Design review of a nanobody against an acyl-CoA thioesterase

The target is an acyl-CoA thioesterase from Pseudomonadota, possibly one domain of a larger protein. Its site is a patch of strands with the neighbouring loops and both ends of the chain.

Target sequence: MHHLLNGVVHPWLCDMMGHFTTRHYMAMFDDASYQLMAEAVGWDRNDPQWQGRGWADVRHEIEYVGELRAGDLLTVSGGIKTIGNSSLTISFVMTNKLTGQLAATMTSKSVYFDLDARRATPITELMRERMQGYLID

Starting nanobody: QVQLAESGGGLVQPGGSLRLSCSASGGKFSPEYMGWYRQAPGKQRELVASIVSTSDDITNYADSVKGRFTISRDNVEKRVYLEMNNLKPEDTAVYYCNAYLDGKNYWGQGTQVTVSS

Co-folded model of the target and the binder:
């Protein structure tokens, strides 16, 4: 896995009991997924190589394991589990940075998409080569 | 179904050393996250050490064990270890491995560590 994100559990991200709320777990995972795509394949909407291409999120499976509270620090790490013909399965782990306790996990599935044809399109061999450095067991 | 198994517990004198090991039945054991927890009688279960499997491994330790305990992984033997050195009576507990693997969170049955003269 690769380190993707450091976060701060600010009081305004918490409920009235001081617990980090589920919407903000997902926000941190979403930010981490963008970081992963930028690092793994150089995904950048301004790069001409990606013109007419996109990624569609198909599935997110999140497990909330441990609490985070106001003032905690968190990390998110991630890696690619599977590279399909047109899809990626990605795993994320969120931990309390200071204690190392597991806070939450996410498994995501995304599909590489031809925006002009409006259908799934094969992941290229160049993309697969770049993604190898982000594959995990 | 995957089951975690701890080994390496036992009785040791103060100042002694033990090496705990965690492995899985029924498949590959390459956890994305692993934690060693312990629970002494009458106390809450506490995280002792954790590892996130990155290129440099991200490790964390409880303050009470820093400098004495080392968590590590062996990709060849498919095991995760806890090296416990300079053991003290207050380290006496049941030690559990916890692993996140293939979208699921698993716990072992525990292994007893007793530090006594």

Every structure and effect described here is a computed prediction, not a measurement. Numbering runs sequentially along each chain and follows no antibody scheme. Each mutant is made from, and compared with, the best design so far, called the reference.

1. V52T and S53Y alter CDR2, where Val52 grazes target Ser77 and Thr95, and Ser53 shares a backbone-to-backbone hydrogen bond with target Met1. For predicted binding, the pair is very harmful. No reliable pose emerges. Tyrosine may crowd the backbone pairing, but the two changes cannot be separated.

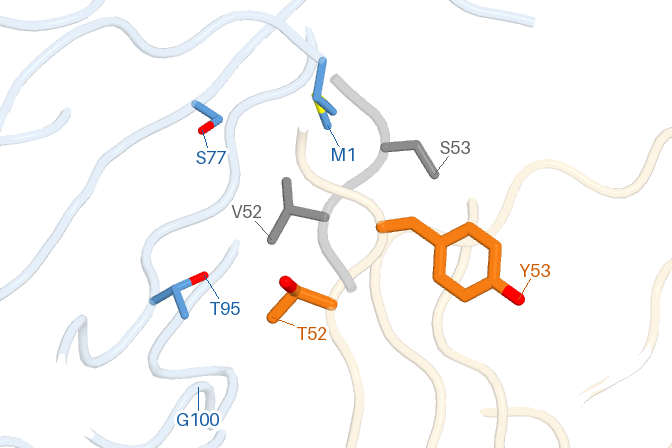
V52T and S53Y near target Met1, Ser77 and Thr95, with old side chains gray, new ones orange and target residues blue. Throughout, dashed lines are the polar contacts of just the one model drawn; the text goes by what most predictions agree on, which may be fewer bonds.

2. Y33W enlarges a CDR1 tyrosine that lies against target Val93, Thr95 and Leu102 and hydrogen-bonds to the target backbone at Gly100 and Leu102. The predicted interface is far worse than that of the reference. The binder cannot be placed with confidence, so the larger ring may be hard to accommodate in this design.

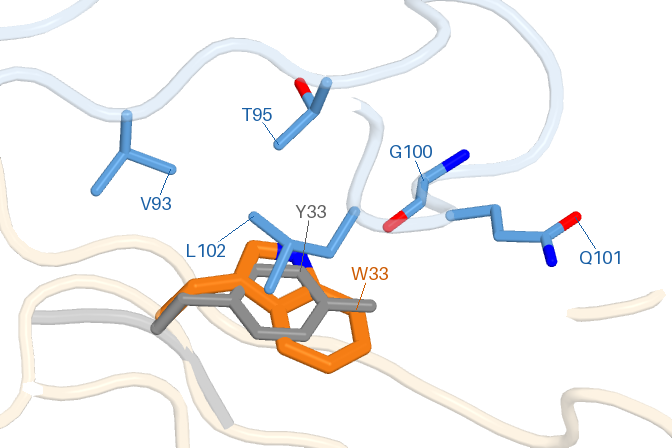
Y33W laid onto the reference pose, beside target Val93, Thr95, Gly100 and Leu102.

3. G103S and N105L change two lightly engaged CDR3 residues: Gly103 brushes target Glu63 and Thr107, and Asn105 brushes target Glu63, Val65 and Leu102. Predicted binding goes up, and this mutant becomes the reference. Ser103 hydrogen-bonds to target Thr107, while Leu105 settles against target Val65 and Leu102. Binder Tyr37 gains a hydrogen bond to target Gln101, although binder Tyr33 loses its bond to target Leu102 and binder Asp102 its salt bridge to target Lys81. Either the new polar pairing or the nonpolar packing could explain the gain.

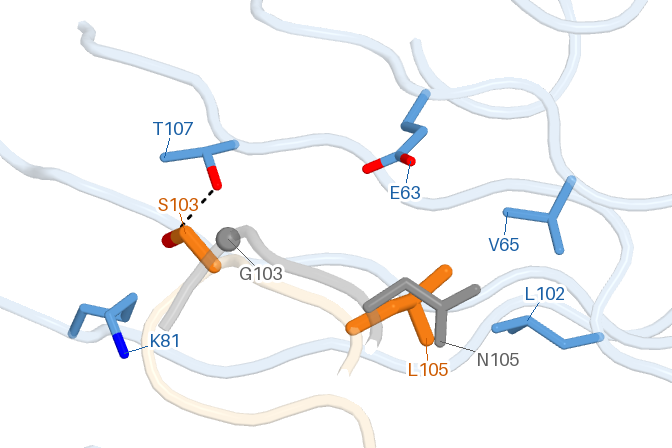
G103S and N105L with target Glu63, Val65, Lys81, Leu102 and Thr107.

4. Y33T and S103Y remove the CDR1 ring from target Val93, Thr95 and Leu102 and replace the CDR3 serine bonded to target Thr107. In their presence, modelled binding appears greatly diminished. There is no dependable pose; lost packing at binder position 33 and crowding at 103 are both plausible causes.

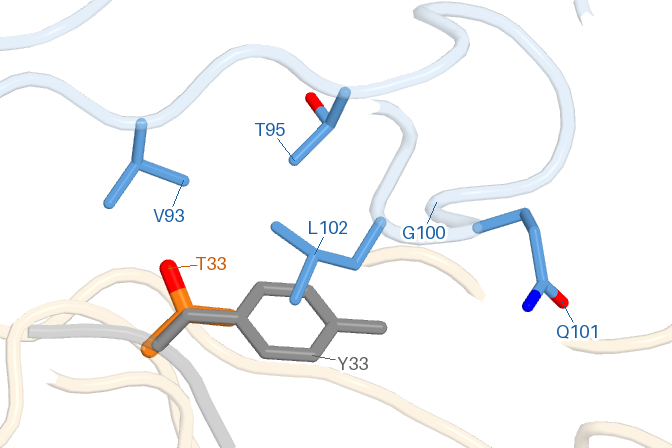
Y33T laid onto the reference pose, beside target Val93, Thr95 and Leu102.

5. S50L and V52Q enlarge two CDR2 residues. Ser50 sits against target Gly100 and hydrogen-bonds to its backbone, while Val52 skims target Ser77 and Thr95. The changes are predicted to harm binding severely, and the placement becomes uncertain. Leucine has no hydroxyl and may not fit so close to the target loop, though the glutamine could also contribute.

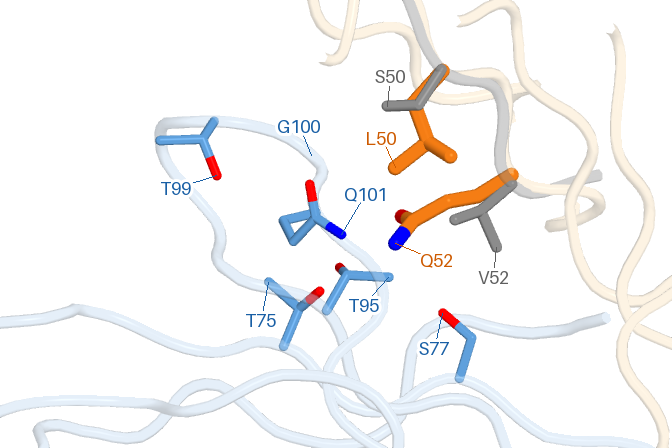
S50L and V52Q laid onto the reference pose, near target Ser77, Thr95 and Gly100.

6. Y100D replaces the CDR3 tyrosine resting on target Val93 and Thr105. The computed interface is much worse than the reference's, with no trustworthy pose. Aspartate probably gives up the ring's packing while bringing a charge to an uncharged patch.

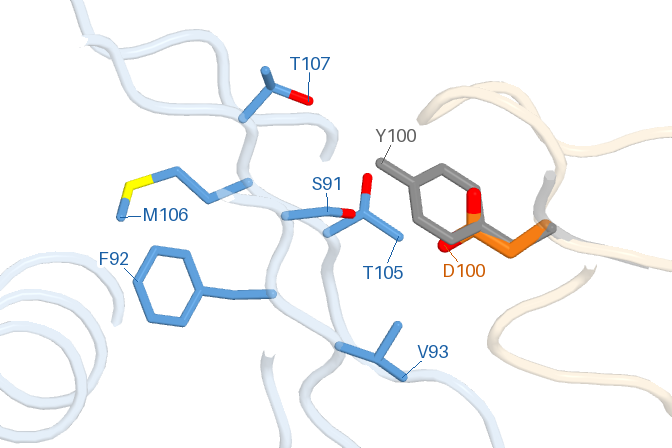
Y100D laid onto the reference pose, over target Val93, Thr105 and Thr107.

7. S55A removes the hydroxyl from a CDR2 serine that only just reaches target Met1. Predicted binding stays about where it is, and the change is not kept. Alanine makes the same marginal contact, and binder Asp102 regains its salt bridge to target Lys81. The hydroxyl seems dispensable.

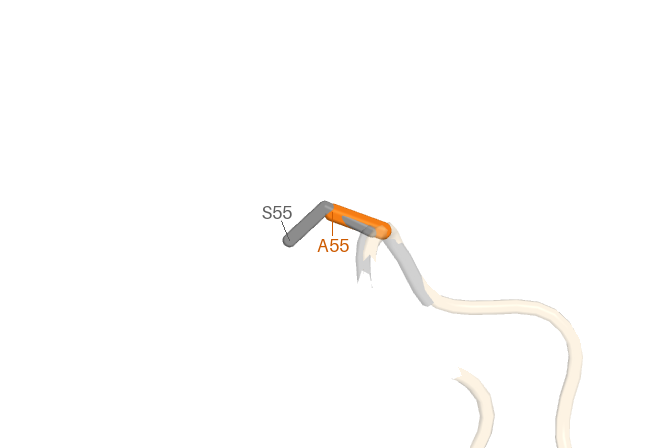
S55A, with no target residue close enough to draw.

8. Y33D and Y100T remove two rings, one lying on target Val93, Thr95 and Leu102, the other on target Val93 and Thr105. With both changes, predicted binding appears sharply reduced. The binder adopts a different pose, with Asp33 at target residues Gly84 to Ser87 and Thr100 against target Thr82. The move suggests that the rings help hold the original placement.

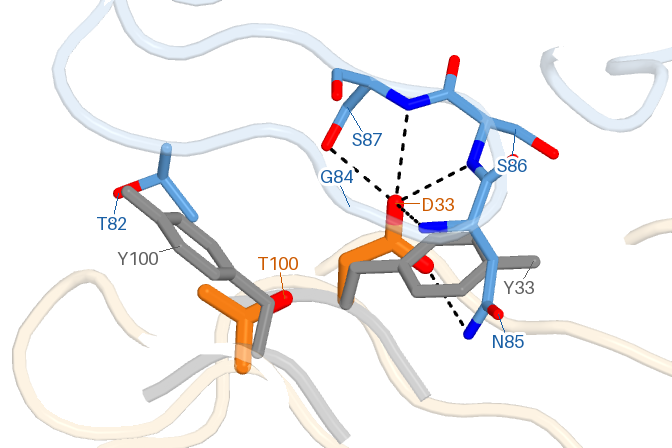
Y33D and Y100T with the old binder laid onto the new pose, near target Thr82, Asn85 and Ser87.

9. S55K and L101F change the CDR2 serine grazing target Met1 and a CDR3 leucine with no consistent target contact. For predicted binding, the pair is beneficial, and both enter the reference. Neither new side chain engages the target any more than the old one. Target Lys81 trades its salt bridge with binder Glu32 for one with binder Asp102 and gains a hydrogen bond to binder Ser103. An indirect effect on loop shape is possible, but contacts at the changed positions do not explain the gain.

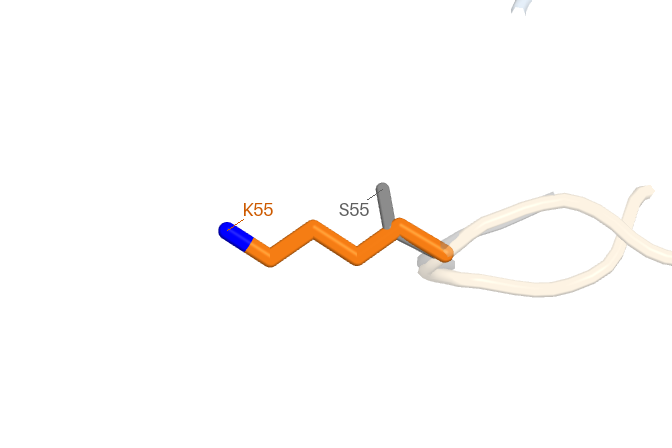
S55K, with no target residue close enough to draw.

10. T54V and Y100D replace the CDR2 threonine against target Met1 and the CDR3 tyrosine that covers target Val93 and Thr105 and now hydrogen-bonds to target Thr107. The modelled interface is far poorer than the reference's, and no convincing pose forms. Y100D alone does the same in mutant 6, so little can be concluded about T54V.

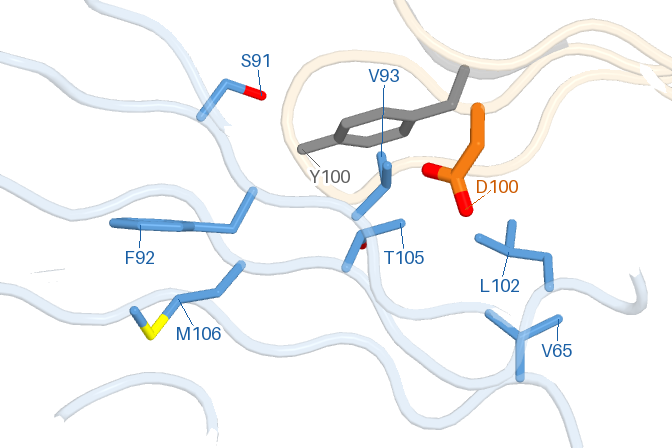
Y100D laid onto the reference pose, near target Ser91, Val93 and Thr105.

11. E32G and Y33N alter neighbours in CDR1. Glu32 contacts target Met1 and Ile136 and hydrogen-bonds to target Ser91; Tyr33 covers target Val93, Thr95 and Leu102. Predicted binding drops steeply, leaving no settled pose. Both changes remove packing surface, and glycine may also loosen the loop.

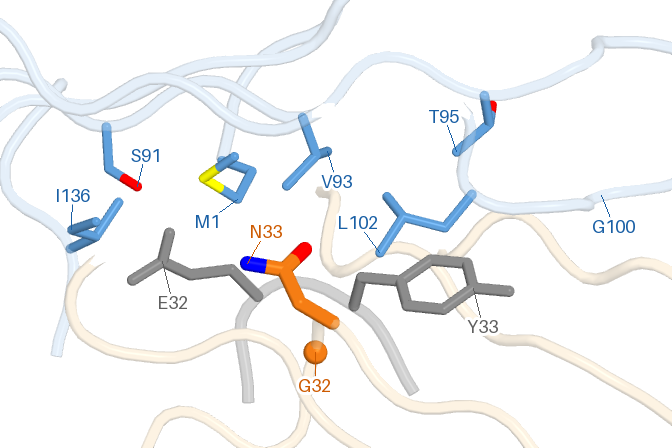
E32G and Y33N laid onto the reference pose, near target Met1, Val93, Leu102 and Ile136.

12. Y100N puts a small, neutral amide in place of the CDR3 tyrosine contacting target Val93, Thr105 and Thr107. In its presence, computed binding appears diminished. Asn100 keeps only target Thr105, while target Lys81 loses its bond to binder Ser103 and regains the salt bridge with binder Glu32. The penalty is milder than with aspartate, suggesting that losing the ring is costly and adding a charge costs more.

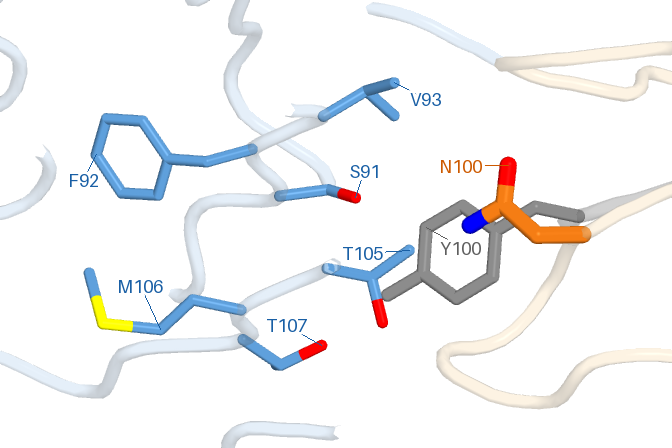
Y100N with target Val93, Thr105 and Thr107.

13. Y33W is made in the current reference, where Tyr33 lies on target Val93, Thr95 and Leu102 and bonds to the backbone of target Gly100. The change is predicted to benefit binding and is carried forward. Trp33 keeps the contacts with target Gly100 and Leu102, while binder Tyr100 loses its bond to target Thr107. Tryptophan offers both a broad ring and a hydrogen-bond donor, but no added contact explains the gain. The contrast with mutant 2 suggests that some of the four changes kept since then help accommodate it.

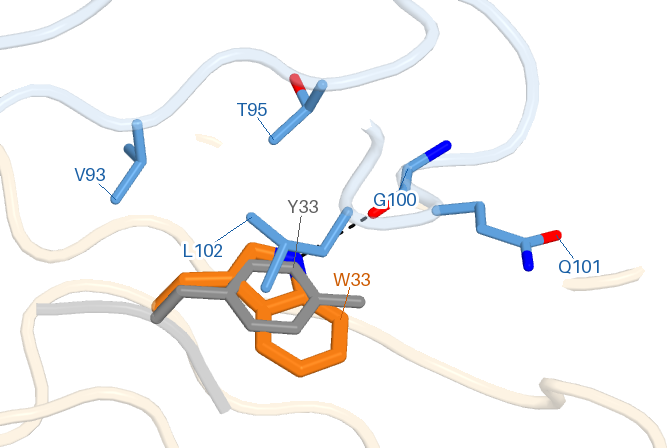
Y33W with target Val93, Thr95, Gly100 and Leu102.

14. Y100R and L105Q make CDR3 more polar, replacing the ring on target Val93 and Thr105 and the leucine on target Val65 and Leu102. The predicted interface is far worse than that of the reference. Arg100 touches and hydrogen-bonds to target Thr105, and Gln105 still meets target Leu102, but each loses its valine partner. The new bond apparently cannot make up for that nonpolar packing.

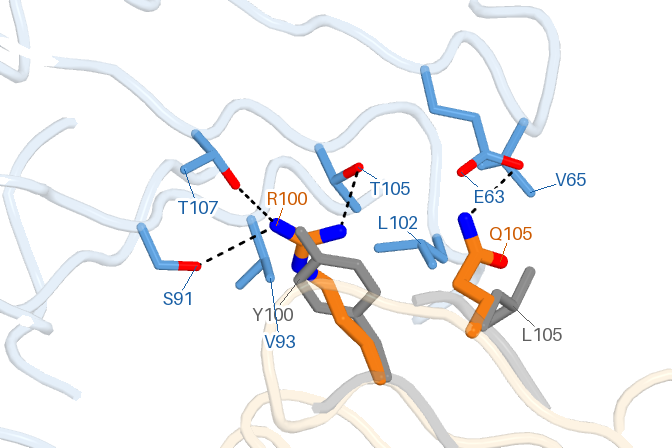
Y100R and L105Q with target Val65, Val93, Leu102 and Thr105.

15. W33I and K55W replace the CDR1 tryptophan engaging target Gly100 and Leu102 and the CDR2 lysine brushing target Met1. For expected binding, the pair is very damaging, and the pose is unresolved. Isoleucine's side chain cannot hydrogen-bond to the target backbone, which may matter, although bulk at binder position 55 could share the blame.

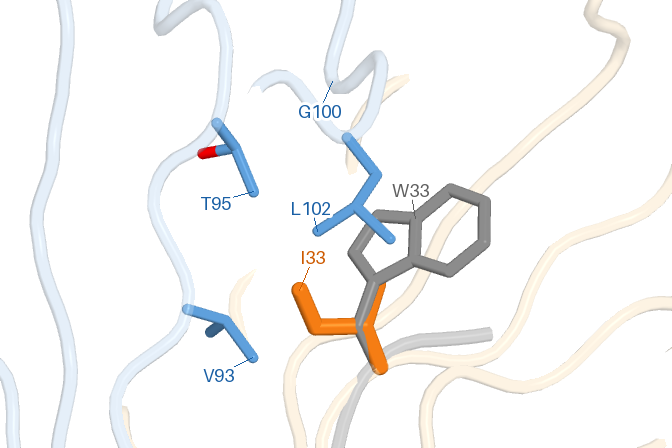
W33I laid onto the reference pose, beside target Val93, Gly100 and Leu102.

16. E32V replaces the CDR1 glutamate that lies against target Met1 and Ile136 and bonds to target Ser91, close to the negative charge of target Asp137. With valine there, modelled binding appears weakened. Val32 retains only target Met1. Glutamate's reach and hydrogen bond probably outweigh any repulsion.

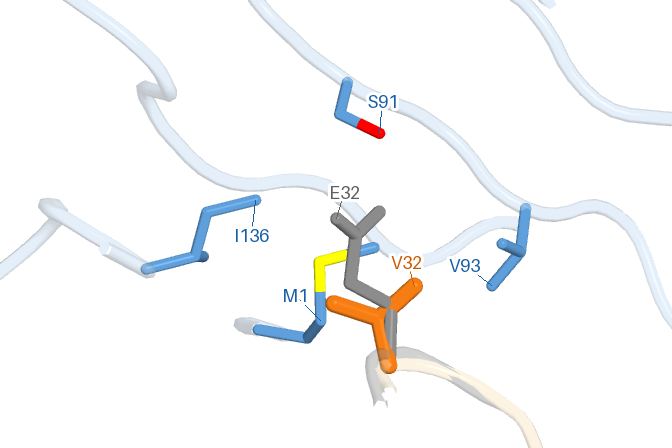
E32V with target Met1, Ser91, Val93 and Ile136.

17. W33K and D102W replace the CDR1 ring at target Gly100 and Leu102 and the CDR3 aspartate paired with target Lys81. Predicted binding falls a long way, with no reliable placement. Losing the aromatic packing, the salt bridge or both could be responsible.

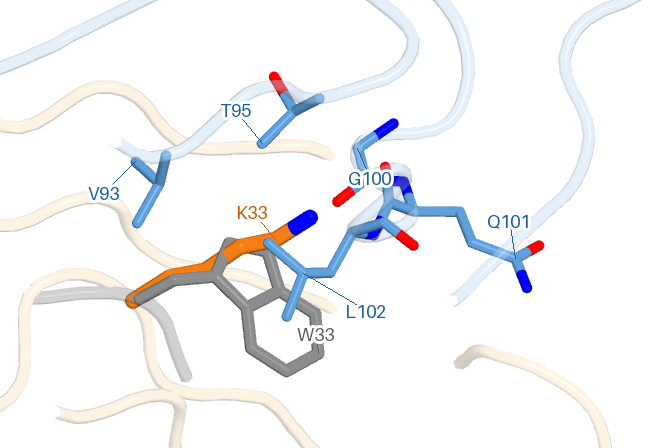
W33K laid onto the reference pose, beside target Thr95, Gly100 and Leu102.

The best design is mutant 13, which carries Y33W, S55K, L101F, G103S and N105L. Its interface is confidently modelled, and its predicted binding is far better than that of the starting nanobody.

Final sequence: QVQLAESGGGLVQPGGSLRLSCSASGGKFSPEWMGWYRQAPGKQRELVASIVSTKDDITNYADSVKGRFTISRDNVEKRVYLEMNNLKPEDTAVYYCNAYFDSKLYWGQGTQVTVSS

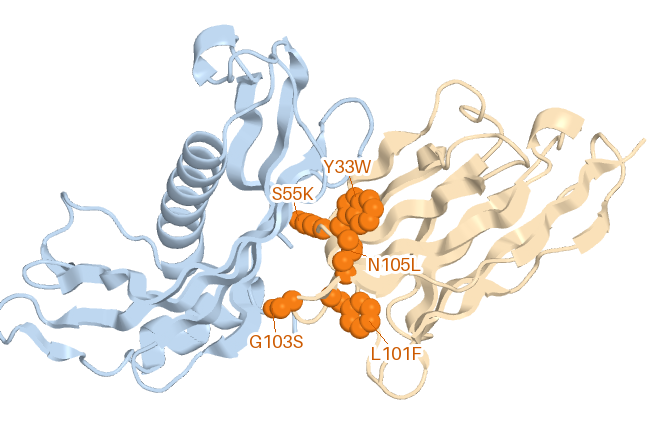
The final complex, with the target pale blue, the binder pale orange and side chains that differ from the start as orange spheres.

The predictions favor two aromatic anchors on the binder. Position 33 suits a ring that can lie on target Leu102 and donate a hydrogen bond to the backbone of target Gly100; whether tyrosine or tryptophan does better depends on the rest of the binder. Position 100 suits tyrosine over target Val93 and Thr105. Beside it, binder Ser103 and Leu105 are favored as a pair, matching a small polar side chain to target Lys81 and Thr107 and a nonpolar one to target Val65 and Leu102.

Around this core, binder position 32 prefers the long, polar glutamate to valine. The best model also pairs binder Asp102 with target Lys81, sets binder Ser50 and Asn60 against the target loop around Gly100, and places binder Ser53 and Thr54 at the target's N-terminus, though none of these is tested alone. Binder positions 55 and 101 make little direct contact and look more open to variation. The predictions argue against small or charged replacements for either ring and, less certainly, against extra bulk at binder positions 50, 53 and 103.